Mutating a minibinder against meiotic nuclear division protein 1 homolog

The starting design is an 84-residue minibinder that lays its third and fourth helices across strands, loops and a neighbouring helix of the target, meiotic nuclear division protein 1 homolog. All structures and binding outcomes here are computed, not measured.

The target sequence: MSKRKGVSAEEKRTRMLELFYEKKEFFQLKDLEKIAPKEKGIIVNSVKDVLQSLVDDGLVDTDKIGTSMYFWSFPSKATNNRKRKLEETTNKYEGTSKKLKAITEELEQAKLNREESKERDDLLGQLIDLELERDELLKKCAEYEKNDPRIIQKIQAQLEVTLHYVN

The starting binder: MSREELERLYDEVARIPDPEAFARAAPALRERLEAVGGGDTSPSFFFALFILRRVEREPPTDPEEFGDNRDVLLNLLRRLIRAA

Backbone model:
């Protein structure tokens, strides 16, 4: 573990993406190794690994031109990726909620019949498992919403403050 | 490479108001850029053509994607003008 405590691996990924969104340019690795430490505090030795993790996750695009590899990611890609992830997680949440509703109805039916049975115990186990899945999916939805327009608004507000100071 | 024609290309791209206009203009802009480049192998030239070809094949319908593509193309044209 590094003794310098500044920036976590996930924070480095976020800052690298911010760099791509701000610049809107195509970069070679060596360009990022010059710019990322200076502007985003990502130590030089981390730049390649952070970049590769973003490429592997489909957040940064890459292509080879001649003998050189180039990398880019634009703000619309981030917005579309967040929309897609939110849609996927919402669909899973809706599916889990439907299963939960169905099992809850079955459990209420068993209560009305006043039977203690293996079937009732099995349904209770399924209920617990689905409630845990529901809670986990809700956390993921909230995480994707956090990475959405609110961050863009904060960046825009900070830019406006900076422009007032410069002028 | 003709600095004057690159500047005309820049001005035309800058005036493009929406995704549909971009898609309509992209083939002519690409052909003009190819003619001006005359075998240029610079990364800026390659990526300017890449953007225009992508707009031709997969026209953006999202205003944010349109703005990104236009801004990137303008940045690349600016770099080509400086090098001309």
């Amino acid at each position: 573990m590094s003794k310098r405590k500044g920036v976590s691996a996930e924070e480095k990924r976020t800052r690298m993406l911010e760099l791509f969104y701000e610049k809107k340019e195509f970069f070679q690795l060596k360009d990022l190794e010059k710019i990322a430490p200076k502007e985003k505090g990502i130590i030089v030795n981390s730049v390649k690994d952070v970049l590769q993790s973003l490429v592997d996750d489909g957040l940064v695009d890459t292509d080879k031109i001649g003998t050189s590899m180039y990398f880019w990611s634009f703000p619309s890609k981030a917005t579309n990726n967040r929309k897609r992830k939110l849609e996927e997680t919402t669909n899973k949440y809706e599916g889990t909620s439907k299963k939960l509703k169905a099992i809850t109805e079955e459990l209420e039916q068993a209560k009305l019949n006043r039977e203690e049975s293996k079937e009732r115990d099995d349904l209770l186990g399924q209920l617990i498992d689905l409630e845990l899945e529901r809670d986990e999916l809700l956390k993921k939805c909230a995480e994707y919403e956090k990475n959405d327009p609110r961050i863009i608004q904060k960046i825009q507000a900070q830019l406006e403050v900076t422009l007032h100071y410069v002028n | 490479m003709s600095r004057e024609e690159l500047e005309r290309l820049y001005d035309e791209v800058a005036r493009i108001p929406d995704p549909e206009a971009f898609a309509r203009a992209a083939p002519a802009l690409r052909e003009r850029l190819e003619a001006v480049g005359g075998g240029d192998t610079s990364p800026s030239f390659f990526f300017a053509l890449f953007i225009l070809r992508r707009v031709e094949r997969e026209p953006p319908t999202d205003p944010e994607e349109f703005g990104d593509n236009r801004d990137v193309l303008l940045n690349l044209l600016r770099r080509l003008i400086r090098a001309a």

On binder helix 3, P43 rests on target Y70, F46 on target I65, F47 on target F26, I65 and Y70, and F50 on target W72. On helix 4, E64 hydrogen-bonds to target T79 and D68 to target S76, while V72 and L76 lie against target F26. Salt bridges join binder D68 and D71 to target K24, and binder R79 to target E25. This is the first working design, and each variant is built on and compared with the working design of the moment.

Would ordering F50L give us a better binder than we have now? No, a worse one is predicted. Binder F50 sets its ring against target W72, and with leucine there the binder cannot be placed reliably. Leucine is still hydrophobic, but it probably lacks the reach and flat face that suit a tryptophan partner.

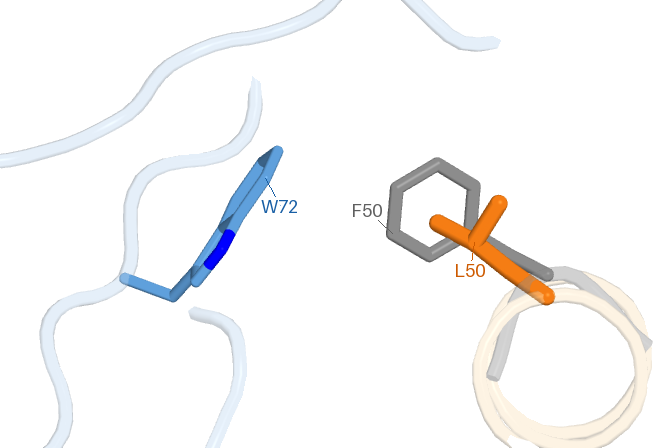
F50L is shown beside target W72, with the old side chain in gray, the new one in orange and target residues in blue. The close-ups each come from a single predicted structure, whose polar contacts are dashed; only those that persist from model to model count as bonds in the text.

Does I51D help or hurt? It hurts predicted binding. Binder I51, on helix 3, only grazes target F26, yet the aspartate variant has no dependable pose. A likely reason is that a charged group is costly to shield from water beside an aromatic ring, however light the original contact.

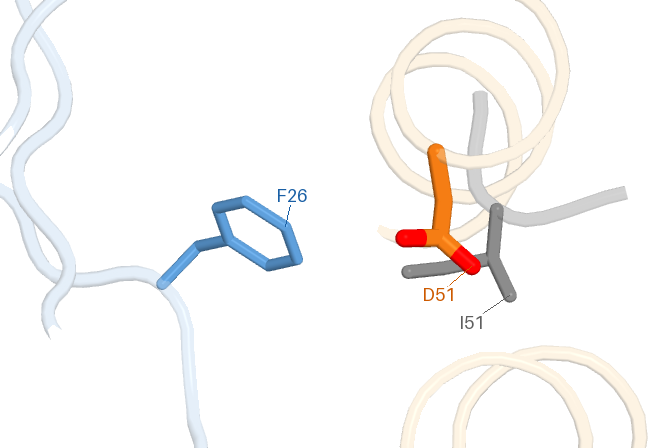
I51D is shown with target F26.

Is it true that F47Y would impair recognition of the target? True, modelled recognition is badly impaired. Binder F47 nestles among target F26, I65 and Y70. Tyrosine adds only a hydroxyl, but no convincing complex emerges, which suggests that this largely nonpolar patch lacks either the room or a hydrogen-bond partner for it.

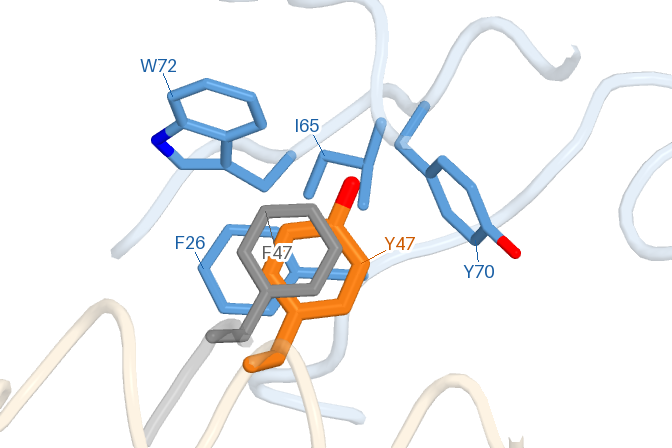
F47Y is shown among target F26, I65, Y70 and W72.

Say we engineer F46H into the binder: gain, loss, or no real change? A predicted gain. On helix 3, histidine leans on target I65 just as phenylalanine does, so the contacts do not explain the difference. A smaller, more polar ring may simply suit this spot. F46H joins the working design.

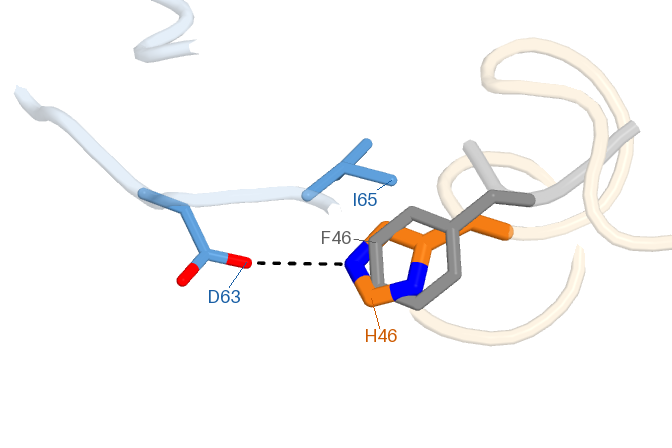
F46H is shown with target D63 and I65.

Is the binder weaker or stronger with E64Y? Weaker, by prediction. Binder E64, on helix 4, touches target S76 and T79 and hydrogen-bonds to the threonine. Tyrosine keeps only the packing against T79, and its ring apparently does not make up for what the carboxylate offers this polar site.

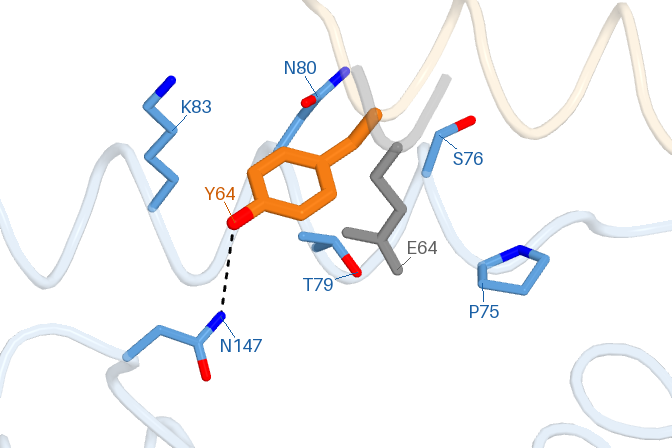
E64Y is shown with target residues including S76, T79 and N80.

Does E64R weaken the interaction between binder and target? Yes, the computed interaction weakens greatly. The glutamate that bonds to target T79 gives way to a longer side chain of opposite charge, and the binder's placement becomes uncertain. Either length or charge could be responsible.

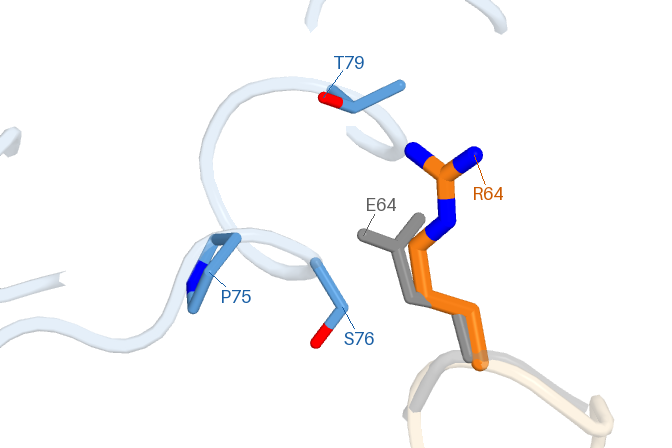
E64R is shown with target P75, S76 and T79.

Would ordering E64Y/N69Y give us a better binder? Yes, a far better one is predicted. Binder Y64 gives up the bond to target T79 and only brushes S76. Further along helix 4, N69 has no lasting target contact, whereas Y69 hydrogen-bonds to target W72 and lies against F74, a pairing that suits a ring tipped with a hydroxyl.

The binder also shifts. Its F50 gains contact with target D63 and I65, and its I51 settles on target F26. Meanwhile binder P43 leaves target Y70, H46 leaves target I65, and D68 loses its salt bridge to target K24. Since E64Y alone does worse, the benefit appears to come from N69Y, at least alongside Y64. Both mutations enter the working design.

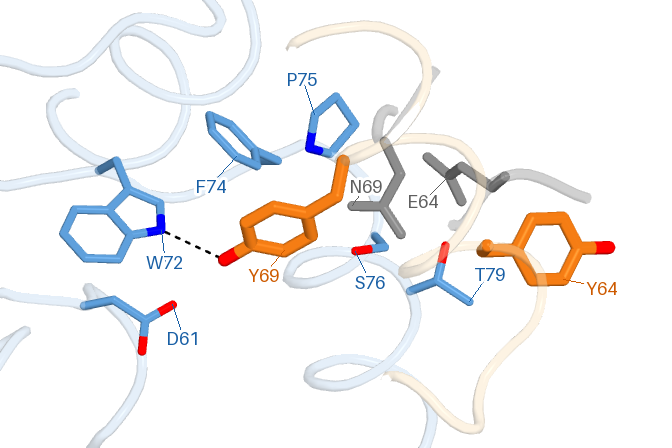
E64Y/N69Y is shown with target residues including W72, F74, S76 and T79.

Does F47R/F50L help or hurt? It hurts predicted binding severely. Binder R47 stays on target F26, bonds to its backbone and forms a salt bridge with target E25, but abandons I65 and Y70. Binder L50 trades target W72 for Y70. Elsewhere, binder H46 and L49 reach target I65, and R53 pairs with target D63. These additions seem a poor exchange for the aromatic rings, though the cost cannot be divided between the mutations.

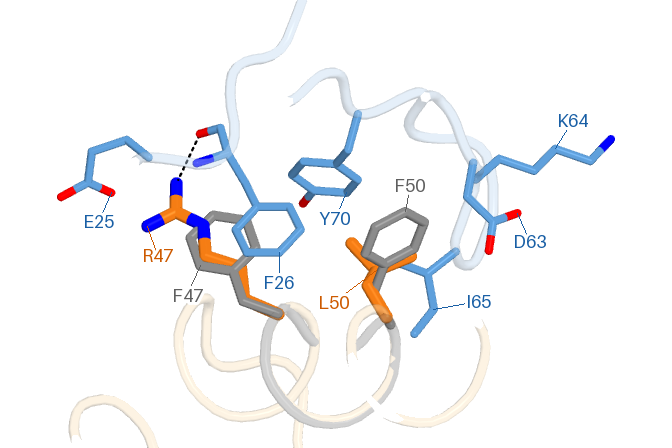
F47R/F50L is shown with target residues including E25, F26, I65 and Y70, with the old binder laid onto the new pose.

Is it true that D68W would impair recognition? True, and the predicted damage is large. Binder D68, on helix 4, hydrogen-bonds to both the backbone and side chain of target S76. Tryptophan instead bonds to the backbone of target Y21 and spreads over Y21, K24, F74 and P75. The binder moves, gaining some helix 3 packing but losing the bond from its Y69 to target W72 and the contact of its F50 with target D63 and I65. The small carboxylate probably holds an alignment that the bulky ring upsets.

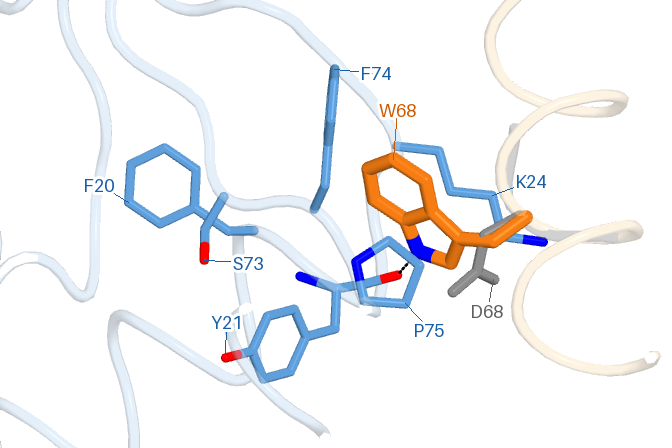
D68W is shown with target residues including Y21, K24, F74 and P75, with the old binder laid onto the new pose.

Say we engineer S44D into the binder: gain, loss, or no real change? A computed gain. Neither serine nor aspartate at this helix 3 position keeps in touch with the target, so contacts offer no explanation. Aspartate near the start of a helix can stabilize it, but that is only a guess here. S44D is carried forward.

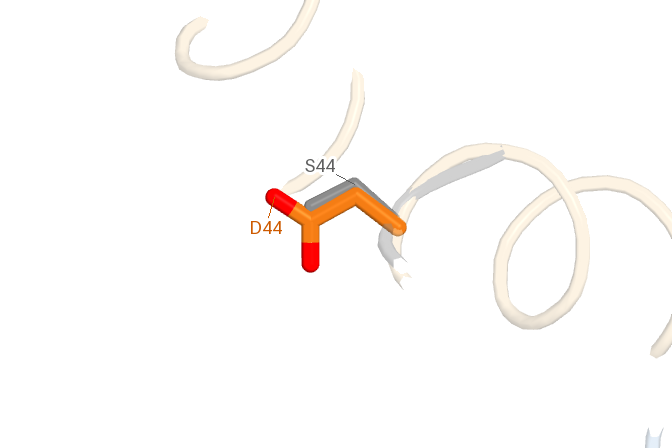
S44D is shown with the old binder laid onto the new pose and no target residue near enough to draw.

Is the binder weaker or stronger with F47G/R54E? Much weaker, by prediction. Glycine removes the ring that fits among target F26, I65 and Y70, leaving a faint touch on F26. Binder R54, also on helix 3, skims target D61 and W72, while E54 puts a negative charge near target D63. Binder D71 gains a salt bridge to target K24, but the bonds from binder D62 to target N80 and from binder Y69 to target W72 disappear. Lost packing and charge repulsion may both contribute.

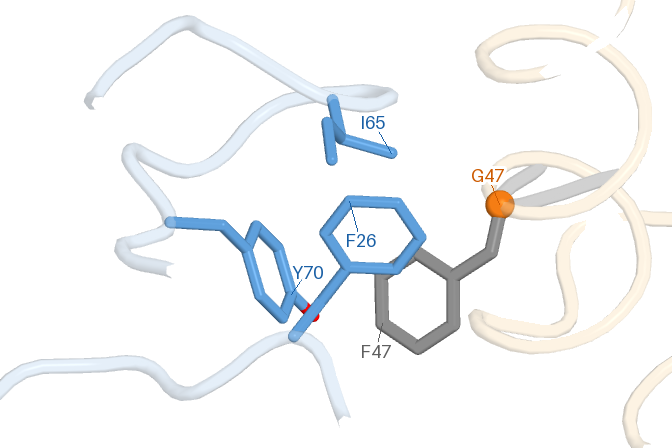
The F47G mutation is shown with target F26, I65 and Y70.

Does Y64F weaken the interaction? No, the modelled interaction is essentially unaffected. Either ring makes only glancing contact with target S76, so the hydroxyl of binder Y64 seems dispensable. The working design keeps tyrosine.

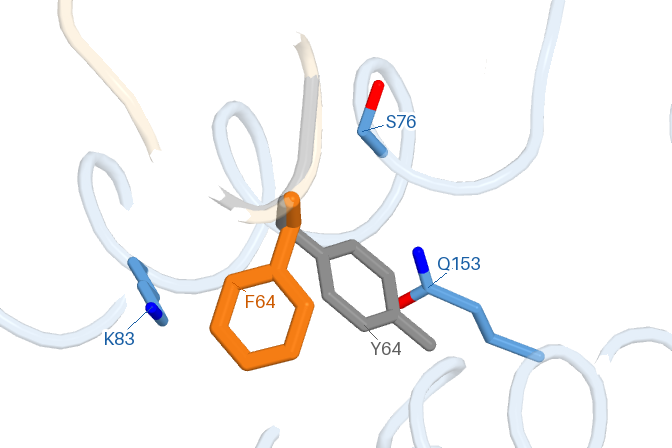
Y64F is shown with target S76, K83 and Q153, with the old binder laid onto the new pose.

Would ordering F50R/D68A give us a better binder? No, a far worse one is expected. Binder F50 now lies against target F26, D63, I65 and W72, and arginine brings charge into that mostly nonpolar group. Alanine cannot reproduce the bonds from binder D68 to target S76. No trustworthy pose results, and either mutation or both could be the cause.

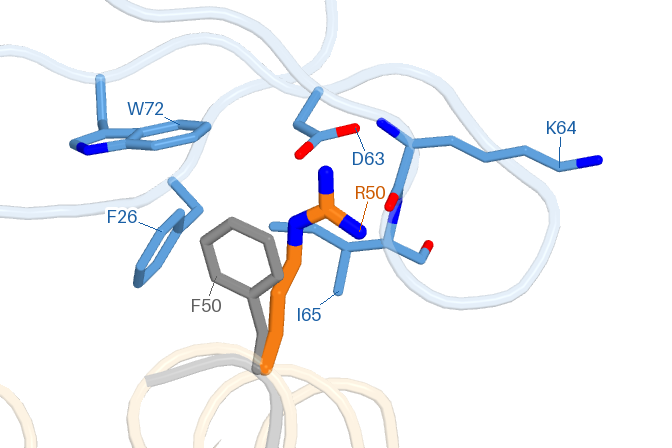
The F50R mutation is shown with target F26, D63, K64, I65 and W72, with the variant laid onto the earlier design's pose.

Does P17V/Y64W help or hurt? Neither, in the prediction. Binder position 17 lies in a loop and has no persistent target contact as proline or valine. W64, like Y64, just brushes target S76, so the larger ring seems to add little. The bond from binder D62 to target N80 is lost without evident net cost. Neither mutation is kept.

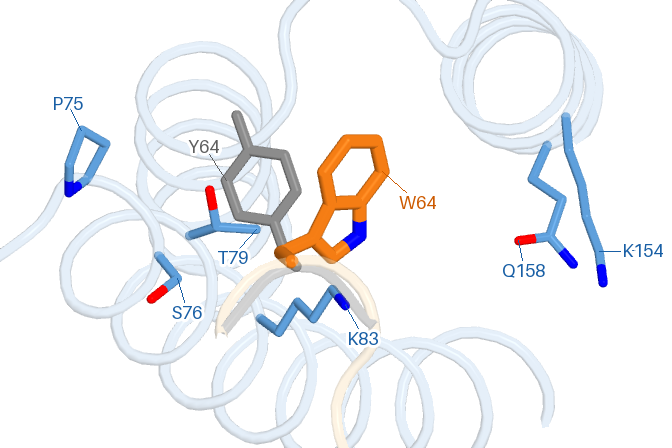
The Y64W mutation is shown with target residues including P75, S76 and T79.

Is it true that D62R/D68R would impair recognition? True, predicted recognition falls sharply. Binder D62 reaches from a loop to hydrogen-bond with target N80, while D68 bonds to target S76 and rests on F74. With arginines there, the model finds no secure arrangement. Swapping short hydrogen-bond acceptors for long, positive donors plausibly breaks these links, although the separate effects are unknown.

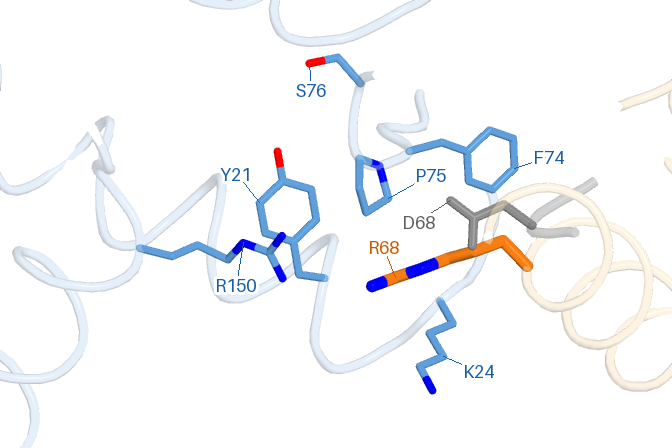
The D68R mutation is shown with target residues including K24, F74, S76 and R150.

Say we engineer Y64L into the binder: gain, loss, or no real change? No real change is predicted. Leucine sits against target S76 and T79, where tyrosine hardly meets S76, and binder D68 also gains packing on S76. Closer contact with these small polar residues apparently brings little benefit, and Y64 stays.

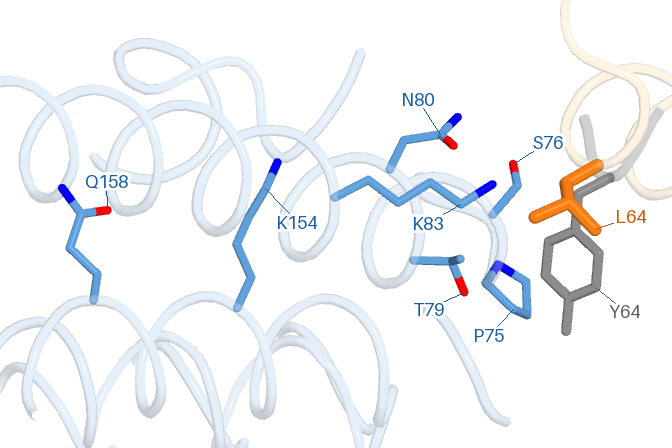
Y64L is shown with target residues including S76, T79 and N80.

The best design overall carries S44D/F46H/E64Y/N69Y. It is predicted to bind far better than the starting design, and its interface is modelled with confidence.

Its sequence: MSREELERLYDEVARIPDPEAFARAAPALRERLEAVGGGDTSPDFHFALFILRRVEREPPTDPYEFGDYRDVLLNLLRRLIRAA

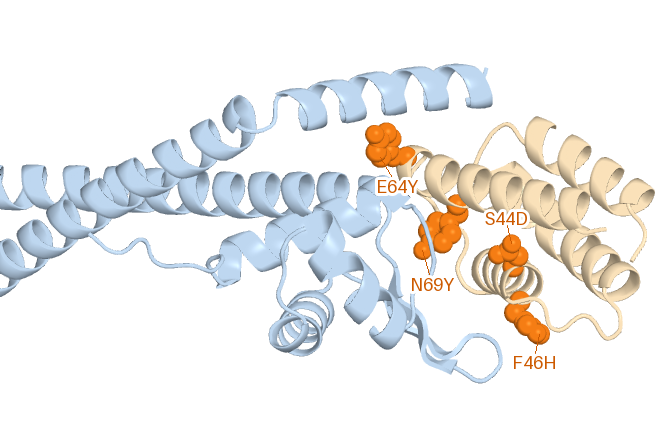
The final complex is shown with the target in pale blue, the binder in pale orange and the side chains that differ from the start as orange spheres.

For this target, the predictions favor an aromatic core on binder helix 3: F47 against target F26, I65 and Y70, and F50 against target F26, D63, I65 and W72, with nonpolar I51 beside target F26. On helix 4 they favor tyrosine at 69, which bonds to target W72 and rests on F74, and a short acidic side chain at 68 to hold target S76. Binder V72 against target F74, R79 paired with target E25 and D62 bonded to target N80 complete the interface, though none is tested alone. Histidine at binder position 46 and aspartate at 44 are also favored, for reasons the contacts do not reveal.

Binder position 64 depends on context: glutamate does better than tyrosine or arginine in the earlier pose, while tyrosine, phenylalanine, tryptophan and leucine fare alike once Y69 is present. The predictions argue against replacing either core phenylalanine, even with something as similar as tyrosine at 47, and against aspartate at 51 or giving up the aspartate at 68. Less certainly, they disfavor negative charge close to target D63.